# Mutating a minibinder against a Flavobacteriales plasmid stabilization protein

The target was a plasmid stabilization protein from Flavobacteriales.

Target sequence: MKVIYSKNALITLHEIIEFLEYRWTEKEIQNLNNDLEKLIESLRDKIISYPKIDSKANLRFAFIGKKQIKVFFETHNDSVEILLFWANKKDPKHLKFLLNLK

Starting binder sequence: MEKINDPKEAVRLMMKMLRRAKRKGASKEIRQFLLNILKNIIESFDEKEFEELKDELEEFVEDYDFDSEEDKEKFKKFLEEKLKEFQ

Co-folded model of the target and the binder:
């Protein structure tokens, strides 16, 4: 299973870094790392089913960081594409724009 | 066209982000988070992708300011294990 990071995923990751540095403790960031490792391993093993987003059949998400960060990804036969890292601050219109949703 | 679905470009961007994070004094935990993402991308490489970036990855290992020699050796071992997959 190939894991691919889109340009928007890396851009949104960069934006989150500053937020994490100012607001999260060392322990919380370590737990975030563990959550991401578990997510990637489960995606490679295909053991866990993640919630679909209603408007796209292959578009799914997972929570990391005690549900404060969503990881949006698209699943394919041979690959998973990580599309965004998204903190649970809201602009649902901007989120829909980045995911190319209605 | 503008999409980065190329794992090689993702690796190059992550290396740039890691160097910038170190220069700006980002915490060890933030740098480890980024390093883990870099490893996840490399783990998915096939032989051709790995060979195309091998020199860049070796240069990164030598030039990046790892927090310790132990951390540097762990990353080198990760790359060596990946290379063994193709032999």
């Amino acid at each position: 299973m190939k894991v691919i990071y889109s340009k928007n995923a890396l851009i949104t990751l960069h934006e989150i870094i500053e937020f994490l540095e100012y607001r999260w403790t060392e322990k919380e960031i370590q737990n975030l790392n563990n959550d991401l490792e578990k997510l990637i391993e489960s995606l490679r093993d295909k053991i866990i089913s993640y919630p679909k987003i209603d408007s796209k059949a292959n578009l799914r998400f997972a929570f990391i960081g005690k549900k404060q960060i969503k990881v949006f990804f698209e699943t394919h036969n041979d690959s998973v594409e990580i599309l965004l890292f998204w903190a649970n601050k809201k602009d649902p219109k901007h989120l829909k724009f980045l995911l190319n949703l209605k | 066209m503008e999409k980065i679905n190329d794992p090689k470009e993702a690796v190059r961007l992550m290396m740039k982000m890691l160097r910038r994070a170190k220069r700006k004094g980002a915490s060890k935990e933030i740098r480890q988070f980024l390093l883990n993402i870099l490893k996840n991308i490399i783990e998915s490489f096939d032989e051709k992708e790995f060979e195309e970036l091998k020199d860049e990855l070796e240069e990164f290992v030598e030039d990046y300011d790892f927090d310790s020699e132990e951390d540097k050796e762990k990353f080198k071992k990760f790359l060596e294990e990946k290379l063994k997959e193709f032999q």

All structures and binding effects here came from computation, and none was measured.

## Helix 2 and its neighbours on helix 1

The first design changed binder phenylalanine 33 to glutamine and serine 44 to glutamate. Our calculations indicated that the pair strongly disfavored complex formation relative to the template (the best design so far, here the starting sequence). Phe33 had rested against target Leu13, Leu32, Asn33 and Leu36, while Ser44 had touched target Lys2 and hydrogen bonded to Arg44 and the Val3 backbone. The mutant could not be placed reliably, so there were no new contacts to read. A polar amide probably suited the leucine patch poorly, but either mutation could have been responsible.

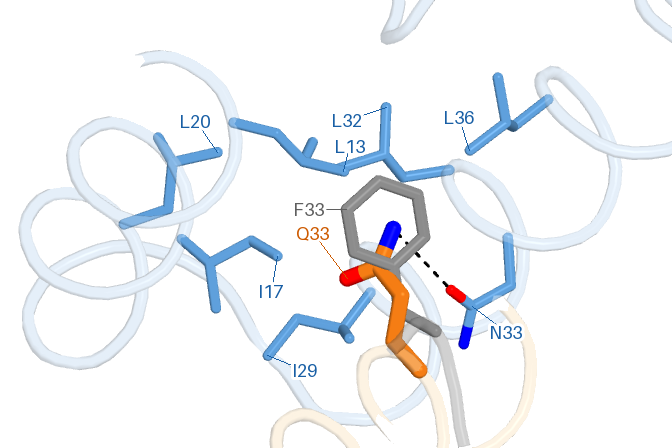
Phenylalanine 33 to glutamine near target Leu13, Leu32 and Leu36, with the old side chain gray, the new one orange and target residues blue. Here and below, any dashes link polar atoms that lie close in one sampled model; a bond that most other predictions lack is treated as absent in the text.

Within the binder, changing methionine 17 to valine and asparagine 40 to threonine decreased predicted affinity. Met17, on helix 1, had reached target Leu13 and His14, whereas the shorter valine reached only His14. On helix 2, position 40 traded a backbone hydrogen bond to target Arg44 for contact with Tyr5. Both new residues were beta-branched, which helices tend to disfavor, so shape and reach may both have mattered.

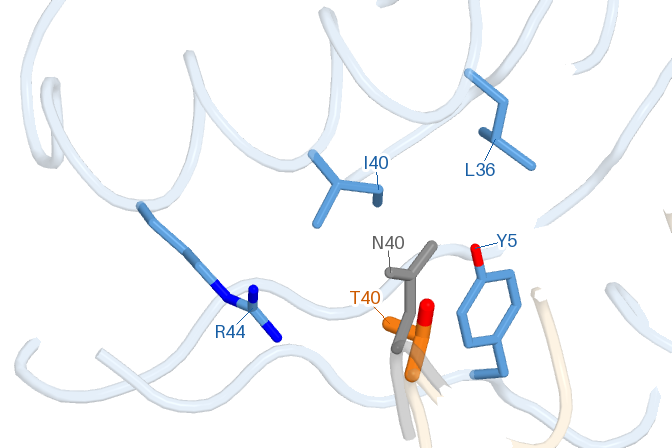
Asparagine 40 to threonine, with target Tyr5, Leu36, Ile40 and Arg44.

With glutamate 29 to alanine and asparagine 36 to serine in place, the binder was predicted to outperform the template. Glu29 had sat close to target Glu26, and alanine removed that like-charge pairing while still touching Glu26 and Ile29. Ser36 kept the hydrogen bond to target Glu37 and added one to Asn33. Together these apparently outweighed a lost hydrogen bond between binder Ser27 and target Glu21. Both mutations were carried forward.

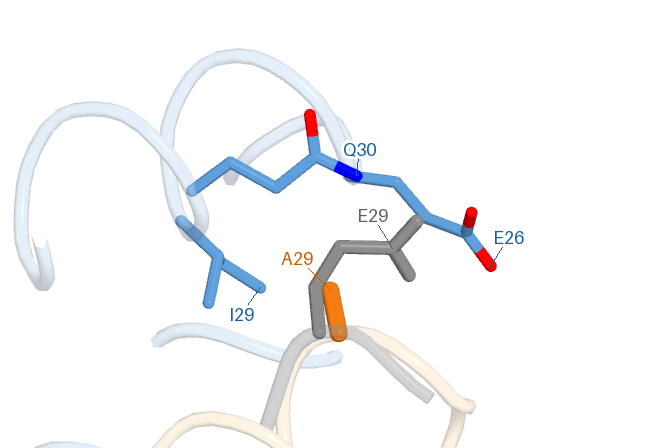
Glutamate 29 to alanine, with target Glu26, Ile29 and Gln30.

The variant taking binder serine 36 to glycine was expected to bind less tightly than the new template. The hydrogen bonds to target Asn33 and Glu37 disappeared, and glycine made no lasting contact in their place. The hydroxyl therefore seemed useful, although glycine's flexibility could also have loosened helix 2.

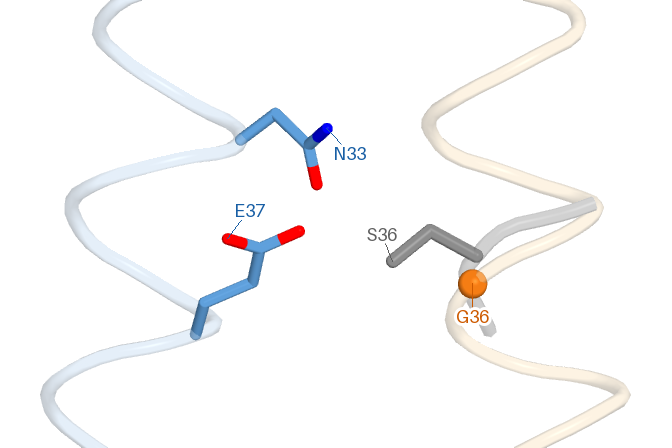
Serine 36 to glycine, with target Asn33 and Glu37.

The next design returned binder alanine 29 to glutamate and changed serine 44 to alanine, which our calculations indicated disfavored complex formation. Glu29 gained a hydrogen bond to target Gln30 but again sat beside the negative Glu26. Ala44 still touched target Lys2 and made a backbone hydrogen bond to it, but serine's bonds to Val3 and Arg44 were gone. Binder Asn40 also lost its bond to target Arg44. Renewed repulsion and the missing hydroxyl were both plausible causes.

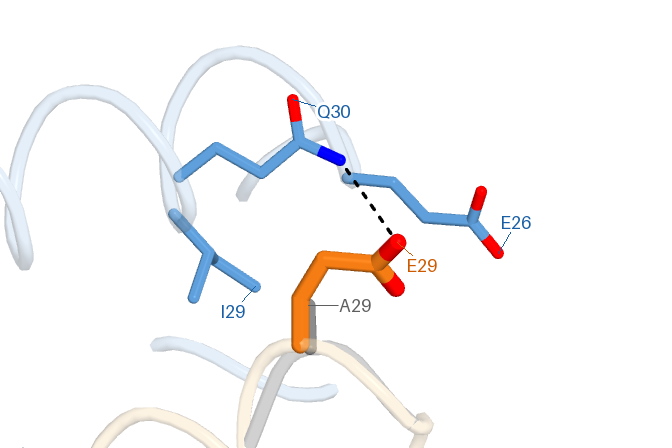
Alanine 29 to glutamate, with target Glu26, Ile29 and Gln30.

Within the binder, the change of isoleucine 30 to serine increased predicted affinity. Isoleucine had lain against target Ile17, Glu21 and Ile29, and serine replaced that packing with a hydrogen bond to Glu21. Binder Ser27 regained its own bond to that glutamate, while Met17 picked up target Ile11 and Leu34 picked up target His14. Binder Ile37 and Asn40 lost their links to target Leu36 and Arg44, respectively. The carboxylate of target Glu21 probably preferred a hydroxyl neighbour to a hydrocarbon one. Ser30 joined the template.

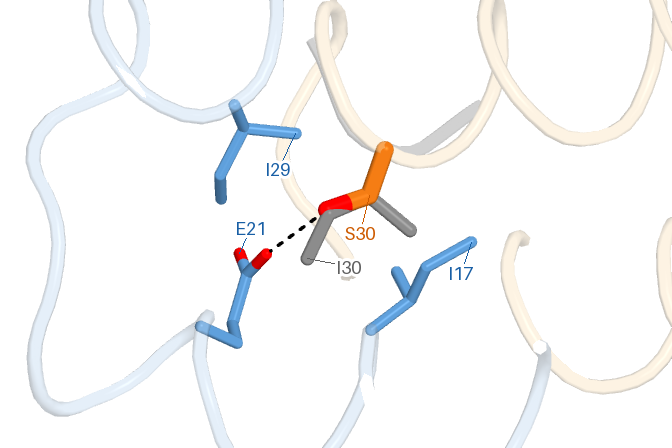
Isoleucine 30 to serine, with target Ile17, Glu21 and Ile29.

## Helix 1 and the central hydrophobic patch

With methionine 17 to glutamine and phenylalanine 33 to methionine in place, the binder was predicted to underperform the template. Met17 had covered target Leu10, Ile11 and His14. Glutamine stayed against His14 and hydrogen bonded to it and to the Leu10 backbone. Met33 kept most of the ring's partners but missed target Leu13, and binder Ser36 lost its bond to target Asn33. Poorer filling of the leucine patch was one possible cause, though this design alone could not separate the mutations.

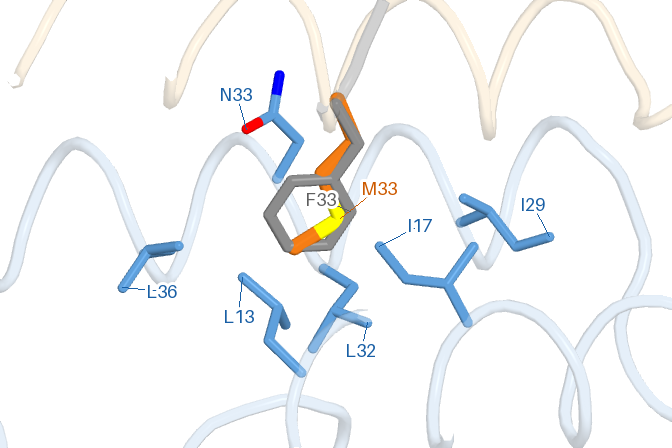
Phenylalanine 33 to methionine, with target Leu13, Ile17, Leu32, Asn33 and Leu36.

The variant changing binder leucine 13 to tyrosine and lysine 28 to arginine was expected to bind about as well as the template. Tyr13 kept leucine's contact with target Leu10 and extended to Ile11, but binder Met17 lost those same partners, so the ring seemed merely to take over a neighbour's job. Arg28, like the lysine, only grazed target Glu26. Neither mutation was kept.

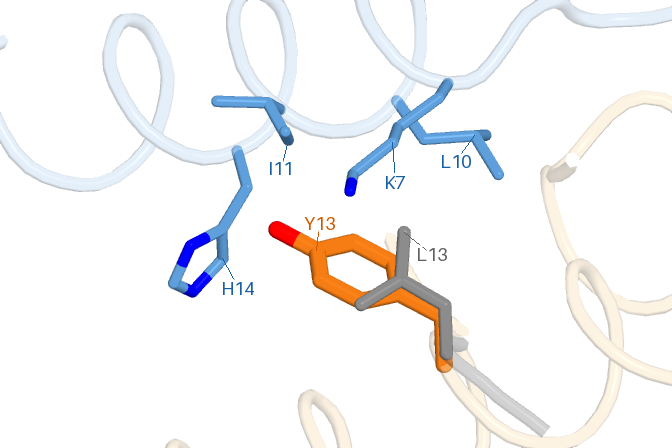
Leucine 13 to tyrosine, with target Lys7, Leu10, Ile11 and His14.

Our calculations indicated that binder methionine 17 to glutamine, on its own, was roughly neutral toward complex formation. Glutamine still touched target His14, and a hydrogen bond to the Leu10 backbone apparently made up for the lost packing against Leu10 and Ile11. This pointed to Met33 as the likelier liability in the earlier pairing. The template retained Met17.

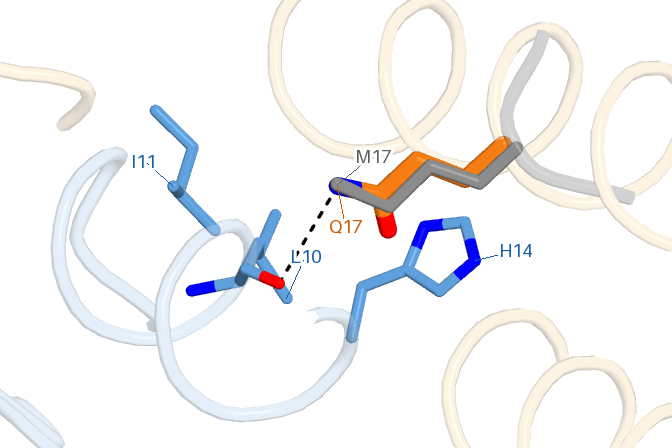
Methionine 17 to glutamine, with target Leu10, Ile11 and His14.

## The N-terminal loop and the helical face

Within the binder, changing lysine 3 to isoleucine and isoleucine 41 to proline sharply decreased predicted affinity. Position 3 gave up a salt bridge with target Glu74 for contact with Ser6. Pro41 still touched target Tyr5 but no longer Leu10, and binder Arg20 lost its salt bridge with target Glu18. Proline lacks the amide hydrogen that a helix relies on, so disruption of helix 2 was a reasonable suspect alongside the lost charge pairs.

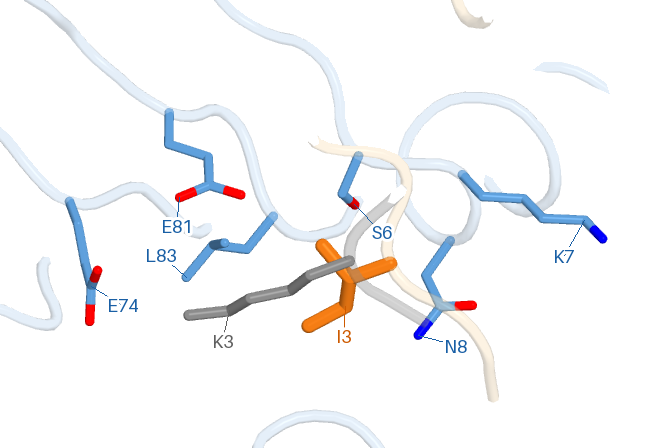
Lysine 3 to isoleucine, with target Ser6, Lys7, Glu74 and Glu81.

With lysine 3 to arginine and leucine 34 to tryptophan in place, the binder fell short of the template in the predictions. Arg3 kept the salt bridge to target Glu74 and added one to Glu81. Trp34 added target Leu13 to leucine's partners, His14 and Ile17, and binder Ile4 gained contact with target Ser6 and Lys7. These gains did not explain the result, a reminder that more contacts need not mean a better fit.

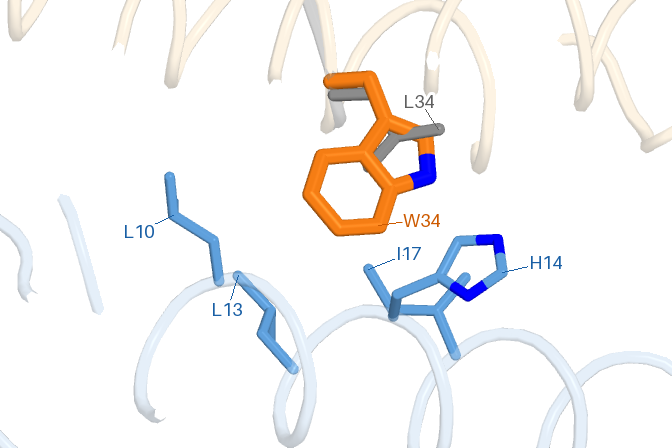
Leucine 34 to tryptophan, with target Leu10, Leu13, His14 and Ile17.

The variant changing binder leucine 13 to phenylalanine and isoleucine 41 to tyrosine was expected to bind less tightly than the template. Phe13 covered target Leu10 and Ile11 at the expense of binder Met17, much as tyrosine had in a neutral design. Tyr41 kept target Tyr5 but exchanged Leu10 for Ile4. That made position 41 the likelier source of the loss, although it was not tested alone.

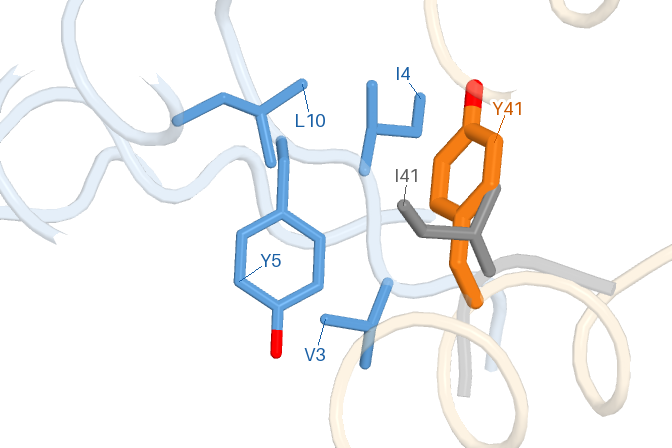
Isoleucine 41 to tyrosine, with target Val3, Ile4, Tyr5 and Leu10.

Our calculations indicated that binder isoleucine 4 to glutamate, together with arginine 20 to glutamate, favored complex formation. Ile4 had held no persistent contact in the template, whereas Glu4 formed a main-chain hydrogen bond with the backbone of target Lys7. Position 20 lost its salt bridge with target Glu18 and only brushed His14. A better anchored loop may have outweighed that loss, but a backbone bond did not explain why glutamate in particular should help. Both mutations entered the template.

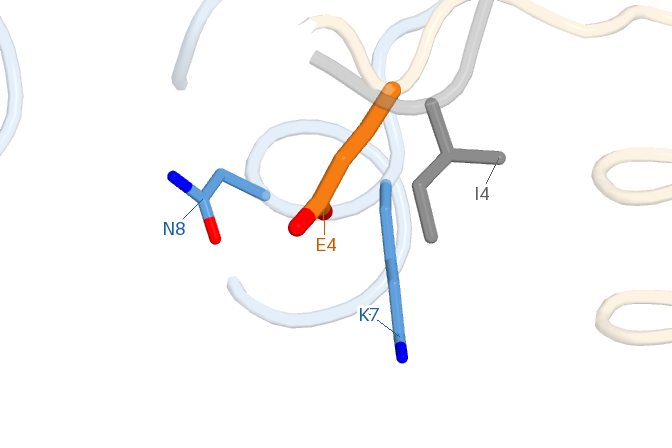
Isoleucine 4 to glutamate, with target Lys7 and Asn8.

## Polar and nonpolar contacts along helices 1 and 2

Within this updated binder, changing methionine 17 to glutamine left predicted affinity essentially unaltered. As before, glutamine stayed against target His14 and replaced packing against Leu10 and Ile11 with a hydrogen bond to the Leu10 backbone. The exchange looked even in both backgrounds, and Met17 stayed.

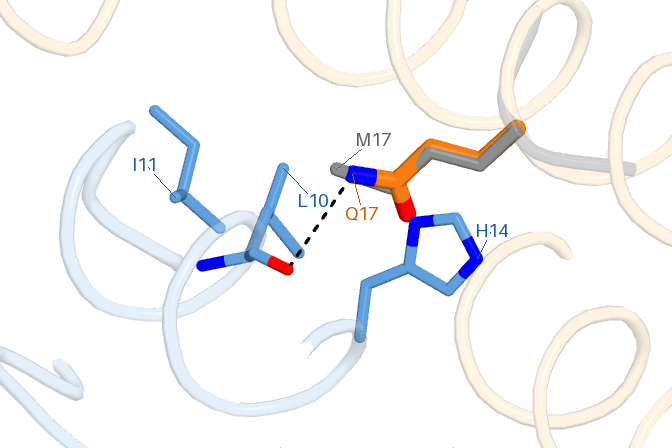
Methionine 17 to glutamine, shown beside target Leu10, Ile11 and His14.

With asparagine 40 to methionine in place, the binder roughly matched the template in the predictions. Asn40 had hydrogen bonded to target Tyr5. Methionine instead lay across target Leu36, Glu37 and Ile40, with a backbone hydrogen bond to Arg44. Meanwhile binder Met17, Ile37 and Ser44 lost contact with target Leu10, Tyr5 and Lys2, respectively. Gains and losses seemed to cancel, and the mutation was not kept.

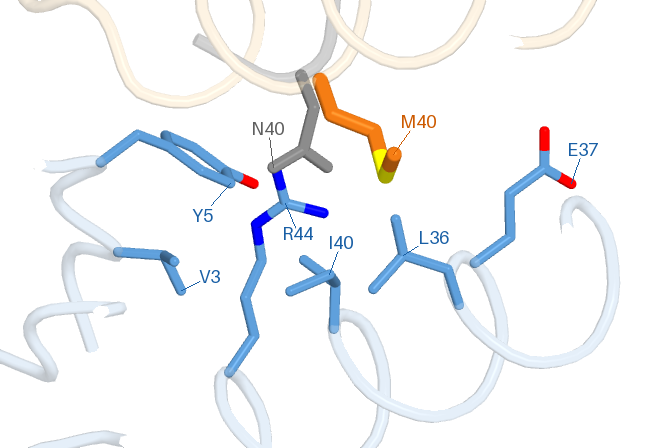
Asparagine 40 to methionine, with target Tyr5, Leu36, Glu37, Ile40 and Arg44.

The variant taking binder serine 30 to leucine was expected to bind less tightly than the template. Leucine leaned on target Ile17 and Glu21 but could not supply serine's hydrogen bond. Among other shifts, binder Lys24 lost its salt bridge with target Glu18, and Met17 moved from target Leu10 and Ile11 to Leu13. Like the original isoleucine, leucine appeared to be a poorer neighbour for the target's carboxylate.

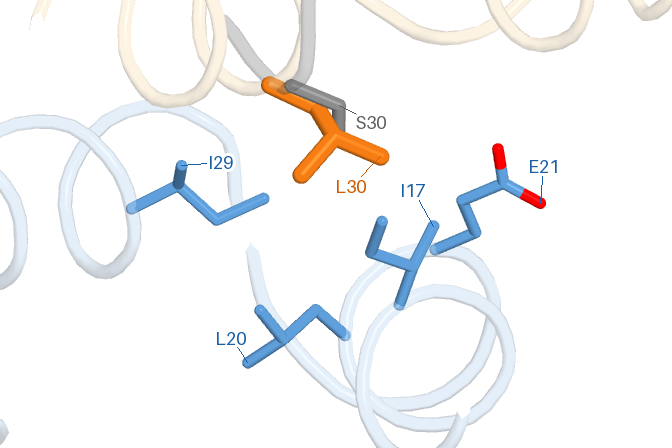
Serine 30 to leucine, with target Ile17, Leu20, Glu21 and Ile29.

Our calculations indicated that binder serine 30 to alanine, combined with leucine 34 to valine, disfavored complex formation. Ala30 touched target Glu21 without hydrogen bonding to it, and Val34 scarcely reached target His14 and Ile17, where leucine had sat. Each mutation trimmed away an interaction, so either or both could have caused the decline.

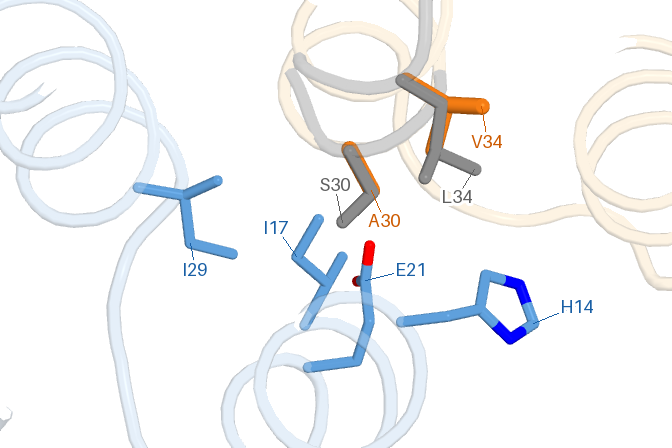
Serine 30 to alanine and leucine 34 to valine, with target His14, Ile17, Glu21 and Ile29.

Within the binder, changing alanine 10 to isoleucine and phenylalanine 33 to methionine decreased predicted affinity. Alanine had made only glancing contact, while Ile10 settled against target Lys7 and Leu10. Met33 again missed target Leu13, and binder Leu34 lost target His14. Both designs containing Met33 had thus fared worse, which suggested that the aromatic ring mattered, though a cost from Ile10 could not be excluded.

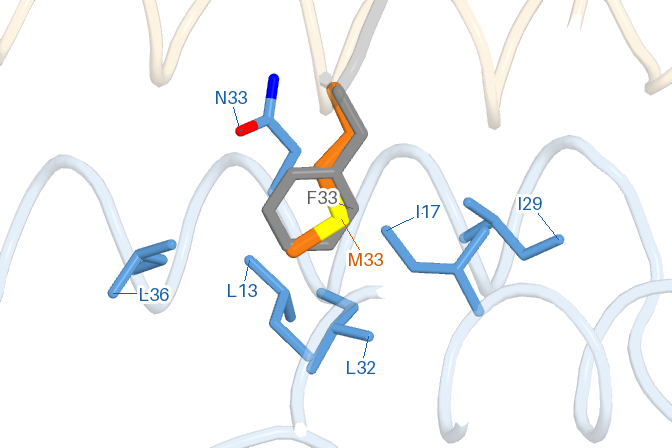
Phenylalanine 33 to methionine, shown among target Leu13, Ile17, Leu32, Asn33 and Leu36.

## The whole interface

The best design overall carried isoleucine 4 to glutamate, arginine 20 to glutamate, glutamate 29 to alanine, isoleucine 30 to serine and asparagine 36 to serine. It was predicted to be far better than the starting binder, and its interface was modelled with confidence.

Final binder sequence: MEKENDPKEAVRLMMKMLREAKRKGASKASRQFLLSILKNIIESFDEKEFEELKDELEEFVEDYDFDSEEDKEKFKKFLEEKLKEFQ

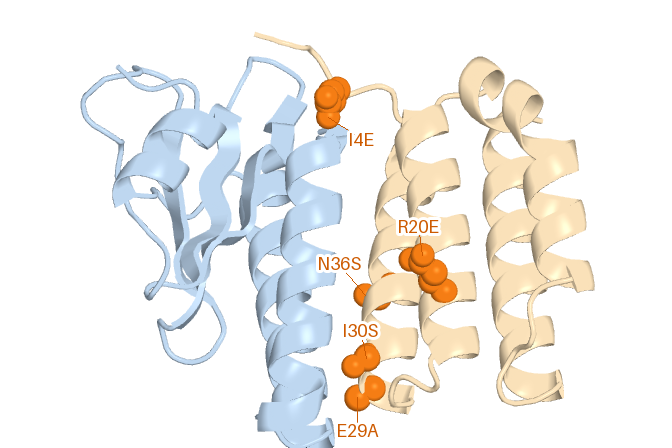
The final complex, with the target pale blue, the binder pale orange and the side chains that differ from the start as orange spheres.

The predictions favored a hydrophobic centre built around binder Phe33, which covered target Leu13, Ile17, Leu32 and Leu36. Medium-sized aliphatic residues continued that surface: binder Leu34 against target His14 and Ile17, Ile37 against target Tyr5 and Leu13, and Ile41 against target Tyr5 and Leu10. From helix 1, binder Leu13, Met14 and Met17 gathered around target Leu10. There was some latitude at binder position 17, which accepted glutamine, and at 40, which accepted methionine.

Around that centre, the predictions favored small side chains suited to the target's acidic and polar groups. The clearest evidence, from single mutations, supported binder Ser30 facing target Glu21 and Ser36 near target Asn33 and Glu37. Binder Ala29, Glu4 and Glu20 were supported only through paired mutations, as was keeping Ser44 by the target Val3 backbone. Binder Lys24, Glu43 and Glu49 completed the rim with salt bridges to target Glu18, Arg44 and Lys2, respectively.

The predictions argued against a bulky aliphatic residue at binder position 30 and glycine at 36. With less certainty, because these came in pairs, they also argued against a negative charge at 29, replacing the ring at 33, tryptophan or valine at 34, and proline or tyrosine at 41.